# Interface substitutions in a nanobody against a carrier domain-containing protein

The target was a carrier domain-containing protein with the sequence: MPFQPEEVRETVLGIIQQLAPEPERFDSAKDLNLVNDLGFHSLALLELAFAIEDDFDLPPIDEETGRGIQTTEQVLEYVLGQLAEQDELVSP

The starting nanobody, numbered sequentially along its chain, was: QLQLVESGGGLVQAGGSMRLSCAASRNDGILSMGWHRQAPGKQRELVAKIWFSRIEYADSVKGRFTISRDNTKNTVYLQMNSLKVEDTAVYYCAAWDLGTNEDYWGQGTQVTVSS

The two are predicted to dock like this:
């Protein structure tokens, strides 16, 4: 069954909140910087990437694409784009 | 400000081995680390890099060089085996910092391979 966009959003943001070194600053209504707002460091970012890729069965993100992802909403946009390319996302 | 400190360079005979190390001054947001080199009169070229868990090598060093990263530290290593005179270059550590979205470079360490 394809994913619903709201379901994807809830899952992505939940994973980010669970893995954030500074989760008390998390606010699902805001676009937060992973490093500067949520305290992600290299190991935590690696764990986030693995969790996202595993949960949605995505291939490893390439470096050029990954360099463009710095915020919570950008993680979500990436996941939605990947699922759409795989025909795994319900169209709005 | 991210600082990168290389160590391990020097003079080595052809066929020999050498290990380079590079430590980042902080551990926040560093997703890519690796090594580039610049031989006299040539452009700087990628030697090896780690992006998350993926490793990429230049064709000229595959099978001879091994890059590794300490997952609990922002430290990357380059093990160079079966060294050739053409490996002579200044080796630069490079890292990409997510927080600043900038590339950072070490000052370089000379590797000289004599025949």
């Amino acid at each position: 069954m394809p994913f619903q966009p709201e379901e994807v959003r809830e899952t992505v943001l939940g994973i980010i909140q669970q893995l954030a070194p500074e989760p008390e600053r998390f606010d699902s209504a805001k676009d937060l910087n992973l490093v500067n707002d949520l305290g992600f460091h290299s190991l935590a970012l690696l764990e986030l990437a693995f969790a996202i890729e595993d949960d949605f069965d995505l291939p490893p993100i390439d470096e050029e694409t990954g360099r463009g992802i710095q915020t919570t909403e950008q993680v979500l946009e990436y996941v939605l784009g990947q699922l759409a390319e795989q025909d795994e996302l319900v169209s709005p | 400000q991210l600082q990168l400190v290389e160590s391990g360079g020097g003079l080595v005979q052809a066929g020999g081995s050498m290990r380079l190390s590079c430590a980042a001054s902080r551990n926040d947001g560093i997703l890519s680390m690796g090594w580039h080199r610049q031989a006299p009169g040539k452009q700087r070229e990628l030697v090896a890099k780690i992006w998350f868990s993926r490793i990429e090598y230049a064709d000229s060093v595959k099978g001879r060089f091994t890059i590794s990263r300490d997952n609990t530290k922002n430290t990357v290593y380059l093990q160079m085996n079966s060294l050739k005179v053409e490996d002579t270059a200044v080796y630069y550590c490079a890292a990409w910092d997510l927080g600043t979205n900038e590339d950072y470079w070490g000052q370089g360490t000379q590797v000289t391979v004599s025949s």

All structures and binding outcomes described here were predicted by computation, and none was measured.

## 1. Trp51 and Trp96

Under the binder substitutions tryptophan 51 to histidine and tryptophan 96 to glutamate, predicted affinity went down. Trp51 in CDR2 had hydrogen-bonded to the backbone of target Ile61 and rested against Ile61, Asp62, Glu63 and Gly66, while Trp96 in CDR3 lay against target Arg67. The variant could not be placed reliably. Shrinking the two large side chains may have cost contact surface, and the starting design remained the running best.

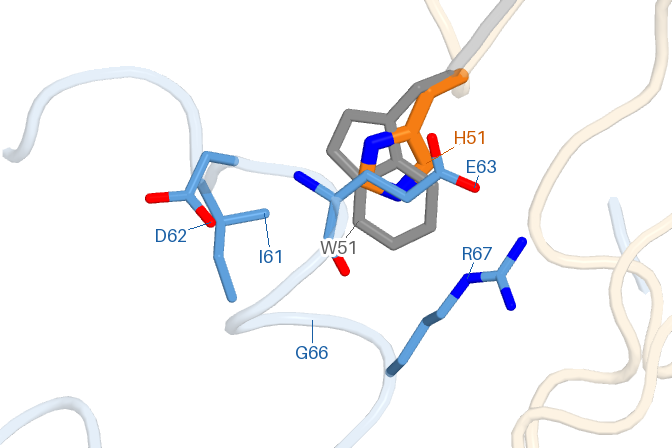
Tryptophan 51 to histidine, laid onto the earlier pose, with the old side chain gray, the new one orange, and target Ile61, Asp62, Glu63, Gly66 and Arg67 blue. Throughout, dashed lines are the polar contacts of just the one model drawn; the description keeps to bonds found in a majority of the models.

## 2. Asn27 and Leu31

The variant combining asparagine 27 to serine with leucine 31 to valine was predicted to bind more weakly than the running best. In CDR1, Asn27 had hydrogen-bonded through its backbone to target Ser42, and Leu31 had met target Leu45. Valine may be too short to reach that leucine, but no dependable complex emerged to show this.

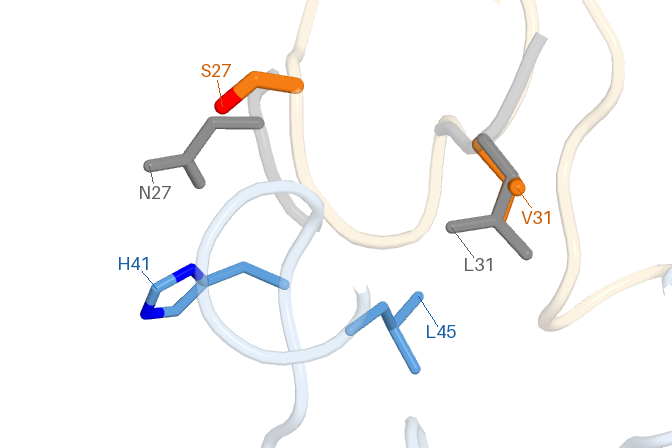
Leucine 31 to valine and asparagine 27 to serine, with target His41 and Leu45.

## 3. Ser53 and Trp96

The mutant carrying serine 53 to valine and tryptophan 96 to phenylalanine was expected to bind more avidly than the running best. Ser53 had only grazed Leu46 and Phe50 on a target helix, whereas valine packed against both, plausibly a better match for these hydrophobic residues. Phe96 kept the contact with target Arg67. Nearby, binder Leu98 also reached Arg67, while binder Phe52 left target Ile61. Neither substitution was tested alone here, and both were carried forward.

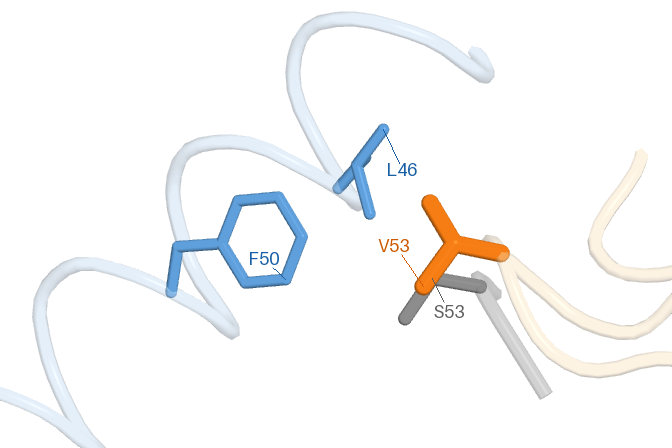
Serine 53 to valine beside target Leu46 and Phe50.

## 4. Phe52 and Leu98

With phenylalanine 52 to isoleucine and leucine 98 to lysine applied, predicted binding was greatly reduced. Phe52 had covered target Leu45, Leu46 and Ala49, and Leu98 had contacted target Val35, Leu45, Arg67 and Gln70. No reliable arrangement was found. A positive charge would probably sit poorly among nonpolar groups and beside an arginine, although losing the aromatic ring may also have mattered.

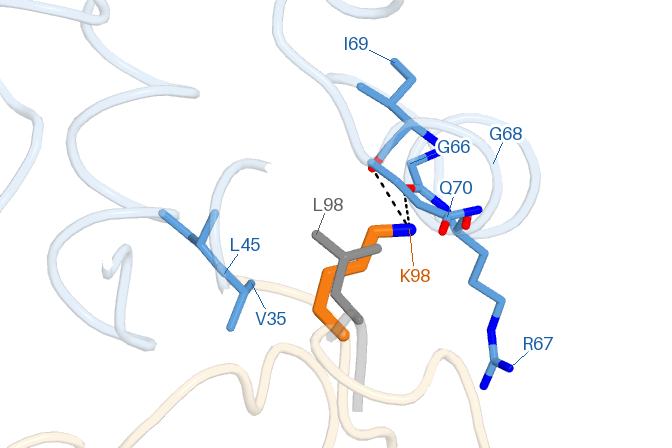
Leucine 98 to lysine among target Val35, Leu45, Arg67 and Gln70.

## 5. Phe52 and Phe96

Phenylalanine 52 to threonine and phenylalanine 96 to methionine gave what was predicted to be a far poorer binder than the running best. Its position on the target was uncertain. Small, polar threonine seemed ill suited to target Leu45, Leu46 and Ala49, and methionine offered no flat ring to target Arg67. Either could account for the decline.

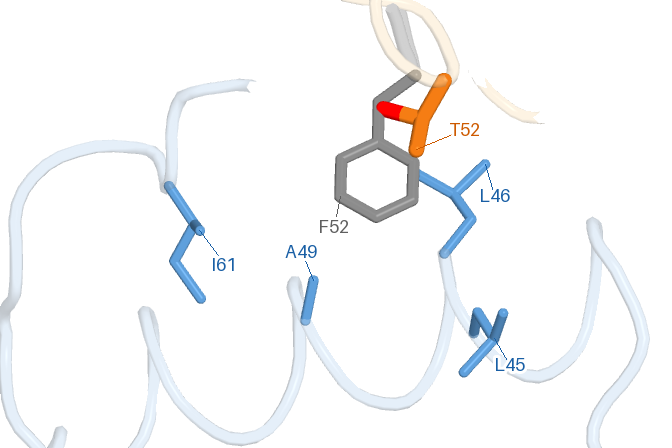
Phenylalanine 52 to threonine near target Leu45, Leu46, Ala49 and Ile61.

## 6. Trp51 and Gly99

Against the running best, the variant with tryptophan 51 to arginine and glycine 99 to tryptophan lost heavily on predicted affinity. Trp51 had lain along target Ile61, Asp62 and Glu63, and the Gly99 backbone had hydrogen-bonded to target Asn36. Without a trustworthy complex, lost aromatic packing and distortion of CDR3 by a bulky side chain both remained possible causes.

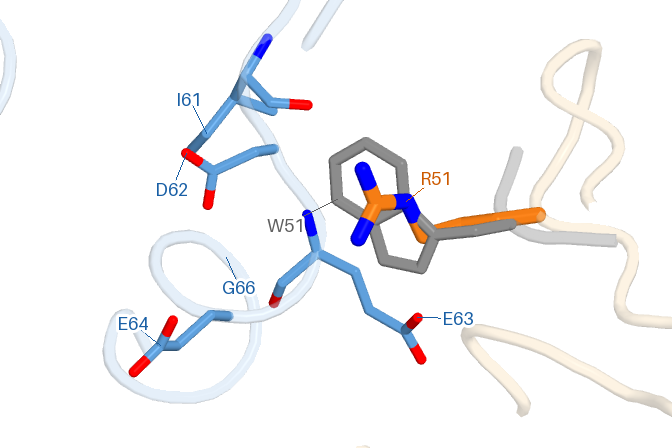
Tryptophan 51 to arginine, overlaid on the earlier pose, with target Ile61 through Glu64 and Gly66.

## 7. Leu98

Under leucine 98 to phenylalanine alone, computed affinity fell. The ring kept leucine's contacts with target Arg67 and Gln70 and added Gly66, but gave up Val35 and Leu45. Binder Phe52 and Asn101 regained contact with target Ile61 and Gln70, respectively, which apparently did not repay the loss of those hydrophobic partners.

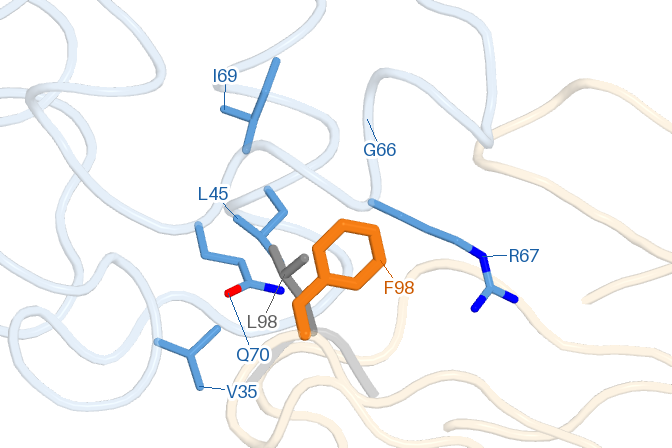
Leucine 98 to phenylalanine among target Val35, Leu45, Gly66, Arg67 and Gln70.

## 8. Gly29 and Phe52

The variant combining glycine 29 to leucine with phenylalanine 52 to leucine was predicted to bind more tightly than the running best. Where glycine had hardly engaged, Leu29 met target Val35 and hydrogen-bonded through its backbone to target Ser42. That serine also gained hydrogen bonding from the backbone of binder Asp28 and packing from binder Leu31.

Leu52 retained only target Leu46, and binder Leu98 withdrew from target Val35 and Leu45. A better-seated CDR1 may have outweighed these losses, though the two effects were not separated. Both substitutions entered the running best.

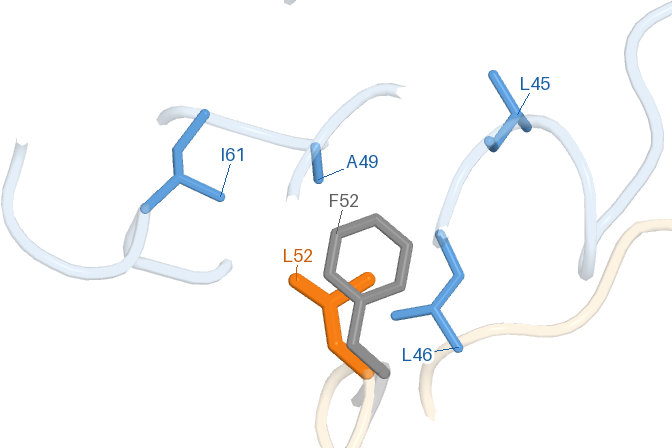
Phenylalanine 52 to leucine near target Leu45, Leu46, Ala49 and Ile61.

## 9. Phe96 and Asp103

The mutant carrying phenylalanine 96 to isoleucine and aspartate 103 to serine was expected to bind far less avidly than the running best. Both original residues had held target Arg67, one by packing and the other by a salt bridge. The variant had no well-defined binding mode, perhaps because the arginine lost its aromatic and acidic partners together.

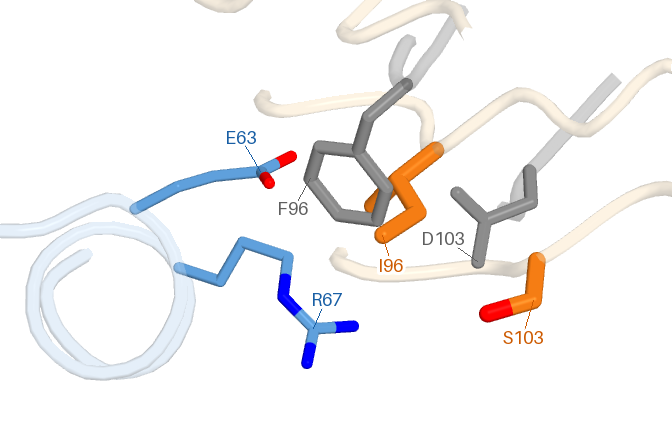
Phenylalanine 96 to isoleucine and aspartate 103 to serine, with target Glu63 and Arg67.

## 10. Leu29 and Val53

With leucine 29 to asparagine and valine 53 to threonine applied, modelled binding was reduced. Asn29 preserved the contacts with target Val35 and Ser42, while Thr53 kept target Leu46 but lost Phe50. Binder Leu98 regained target Leu45. A hydroxyl facing the hydrophobic patch was a plausible cause, although a cost from asparagine could not be excluded.

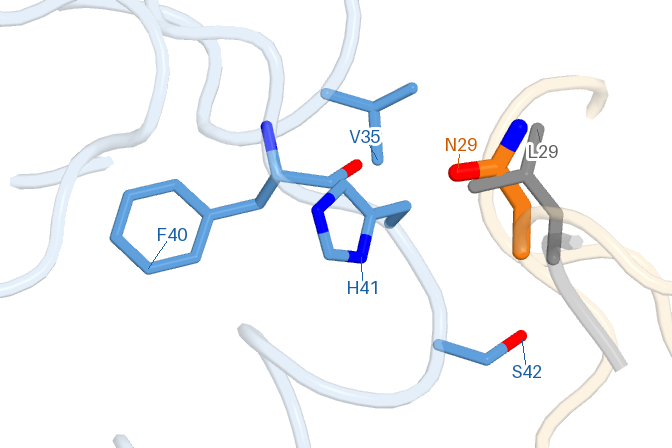
Leucine 29 to asparagine beside target Val35, Phe40, His41 and Ser42.

## 11. Trp51

Tryptophan 51 to arginine, on its own, produced a much poorer predicted binder than the running best. Tryptophan had supplied a hydrogen bond to the backbone of target Ile61 and a broad face against Asp62, Glu63 and Gly66. Despite the acidic surroundings, arginine yielded no convincing complex, suggesting that this site rewarded the shape of the indole ring more than complementary charge.

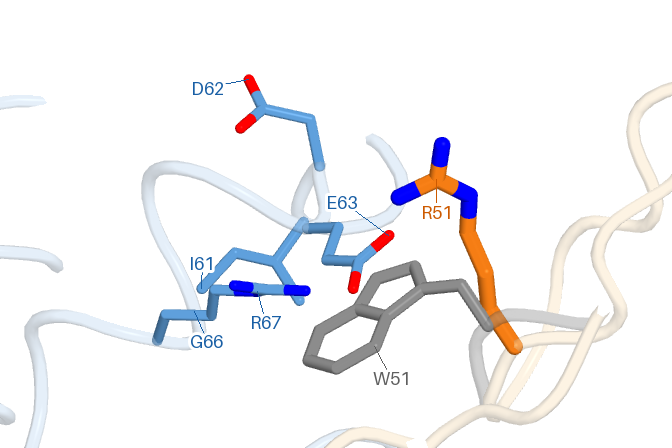
Tryptophan 51 to arginine, superimposed on the earlier pose, with target Ile61, Asp62, Glu63, Gly66 and Arg67.

## 12. Lys49

Against the running best, the lysine 49 to tyrosine variant lost on predicted affinity. Tyrosine still touched target Glu63 but could not reproduce the lysine's salt bridge. Added packing from binder Ser32 on the same glutamate did not compensate, so charge pairing appeared to matter here.

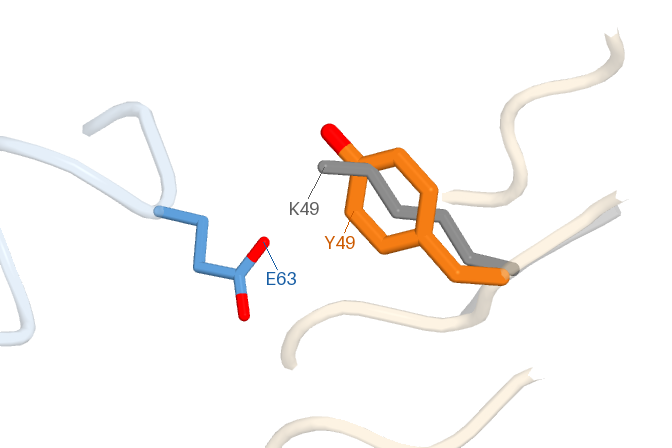
Lysine 49 to tyrosine opposite target Glu63.

## 13. Leu31

Under leucine 31 to lysine, predicted affinity dropped sharply. Leu31 had nestled against target Ser42 and Leu45, and the variant could not be positioned with confidence. The likely difficulty was the cost of stripping water from a charged amine at a largely nonpolar contact.

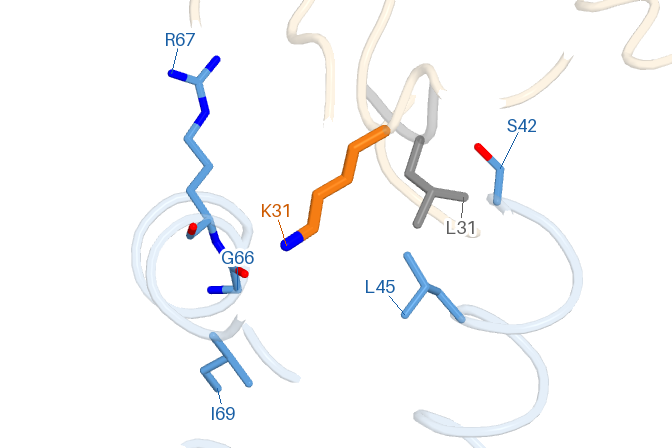
Leucine 31 to lysine near target Ser42, Leu45, Gly66, Arg67 and Ile69.

## 14. Trp51 and Asp103

The variant combining tryptophan 51 to histidine with aspartate 103 to glutamine was computed to bind far more weakly than the running best. Histidine offered a smaller ring to target Asp62, Glu63 and Gly66, and neutral glutamine could not form a salt bridge with target Arg67. The geometry remained unresolved, as did each substitution's share of the loss.

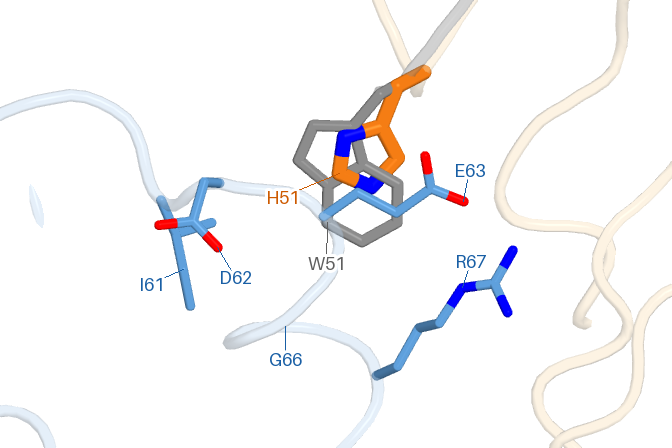
Tryptophan 51 to histidine, placed on the earlier pose, with target Ile61, Asp62, Glu63, Gly66 and Arg67.

## 15. Phe96 and Asn101

The mutant carrying phenylalanine 96 to aspartate and asparagine 101 to serine was expected to bind much less avidly than the running best. No credible complex was obtained. Because Asn101 had only skimmed target Arg67 and Gln70, suspicion fell mainly on the lost ring. As in the first variant, an acid at binder position 96 brought no evident benefit, despite facing an arginine.

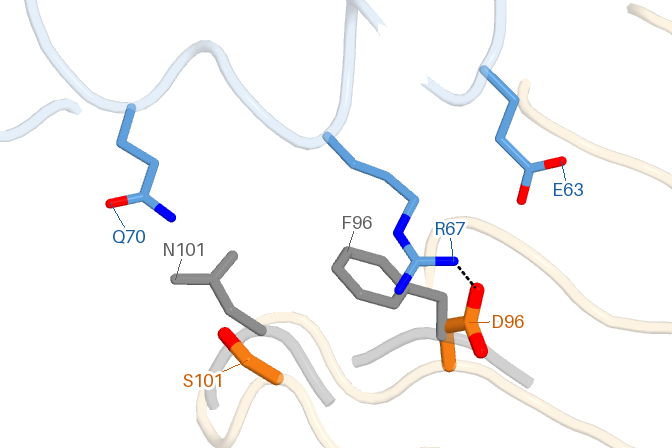
Phenylalanine 96 to aspartate and asparagine 101 to serine, with target Glu63, Arg67 and Gln70.

## 16. Leu29 and Leu98

With leucine 29 to asparagine and leucine 98 to phenylalanine applied, predicted binding was roughly maintained. Asn29 again kept target Val35 and Ser42. Leu98 had by now only a marginal contact with target Leu45, whereas Phe98 reached target Val35, Leu45, Ile69 and Gln70.

The extra contacts did not explain the tie, unless asparagine offset them. Comparison with the seventh variant suggested that the ring's fit depended on its surroundings. Neither substitution was retained.

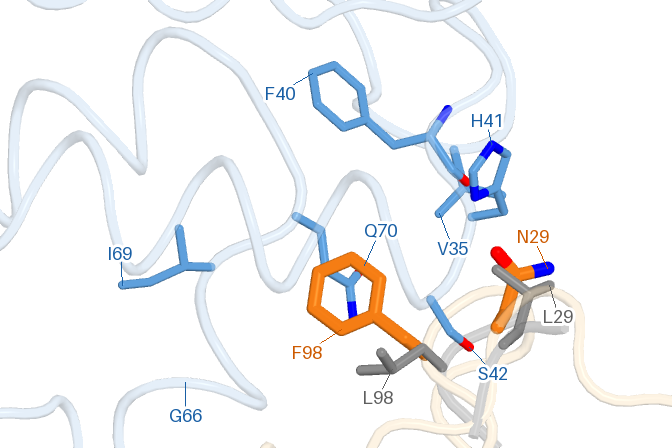
Leucine 29 to asparagine and leucine 98 to phenylalanine, with target Val35, Ser42, Ile69 and Gln70.

## 17. Phe96

Phenylalanine 96 to tryptophan gave a better predicted binder than the running best. Both rings lay against target Arg67, but the larger indole probably covered it more fully, and binder Leu98 recovered its packing against target Val35 and Leu45. This return to the starting residue was kept. It also hinted that the third variant's gain had come from binder Val53.

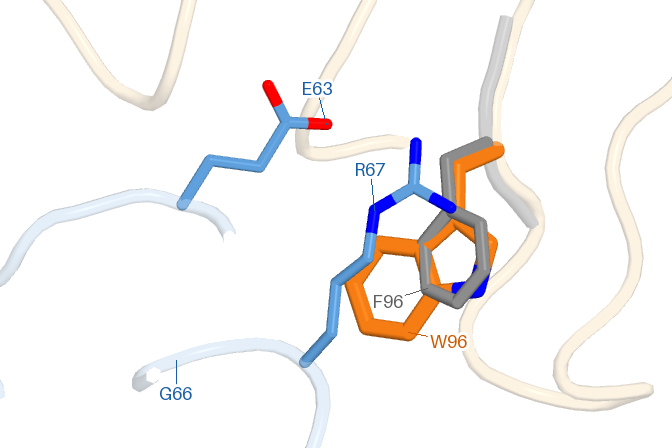
Phenylalanine 96 to tryptophan beside target Glu63, Gly66 and Arg67.

## 18. Leu52

Against the running best, the leucine 52 to methionine variant won on predicted affinity. Methionine kept the contact with target Leu46 and extended to Ala49 on the same helix. Its longer, flexible, nonpolar chain presumably followed that surface more closely, and the substitution was carried forward.

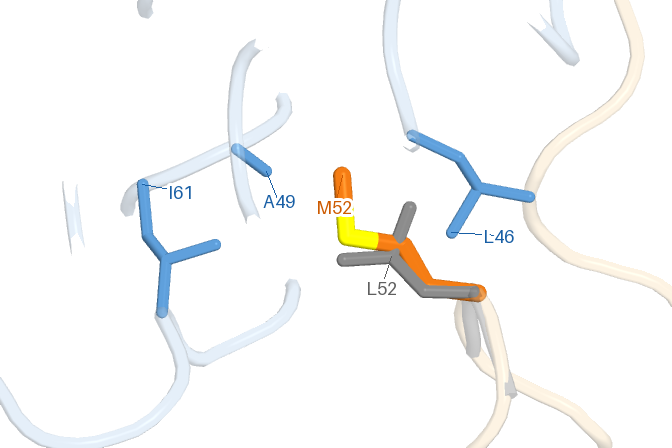
Leucine 52 to methionine near target Leu46, Ala49 and Ile61.

## The resulting design and the target's preferences

The last variant was the best overall, with a confidently modelled interface and far better predicted binding than the start. Its net substitutions were glycine 29 to leucine, phenylalanine 52 to methionine and serine 53 to valine.

Its sequence was: QLQLVESGGGLVQAGGSMRLSCAASRNDLILSMGWHRQAPGKQRELVAKIWMVRIEYADSVKGRFTISRDNTKNTVYLQMNSLKVEDTAVYYCAAWDLGTNEDYWGQGTQVTVSS

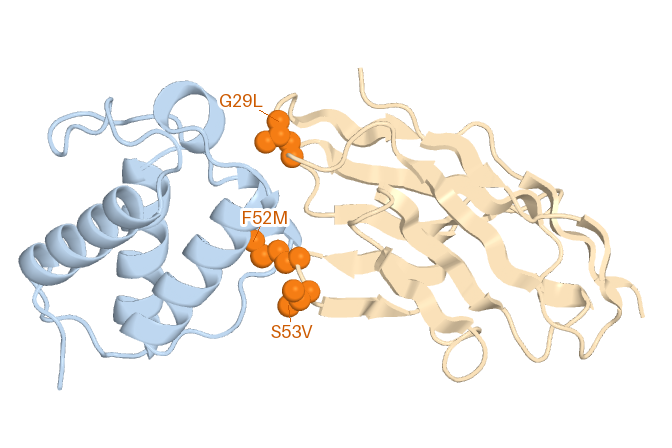
The final complex, with the target pale blue, the binder pale orange and the side chains that differ from the start as orange spheres.

The predictions favored large aromatic rings alongside charge pairs. Binder Trp51 covered the target around Asp62, Glu63 and Gly66 and bonded to the Ile61 backbone, while binder Lys49 and Ser32 engaged target Glu63. Target Arg67 was similarly served by binder Trp96 and Asp103.

At the target's hydrophobic helix, they favored nonpolar binder side chains of suitable reach: Leu31 against target Leu45, Met52 against target Leu46 and Ala49, and Val53 against target Phe50. Binder Leu98 also met target Leu45, and phenylalanine there was tolerated in only one of its two settings. The CDR1 backbone hydrogen-bonded to target Ser42, with binder Leu29 resting on target Val35, although the need for leucine itself was not established.

The clearest choices to avoid in the binder, each predicted to weaken binding on its own, were lysine at 31, arginine at 51 and tyrosine in place of Lys49. Paired substitutions argued more tentatively against histidine at 51, threonine at 52 or 53, non-aromatic residues at 96, lysine at 98 and loss of the acid at 103.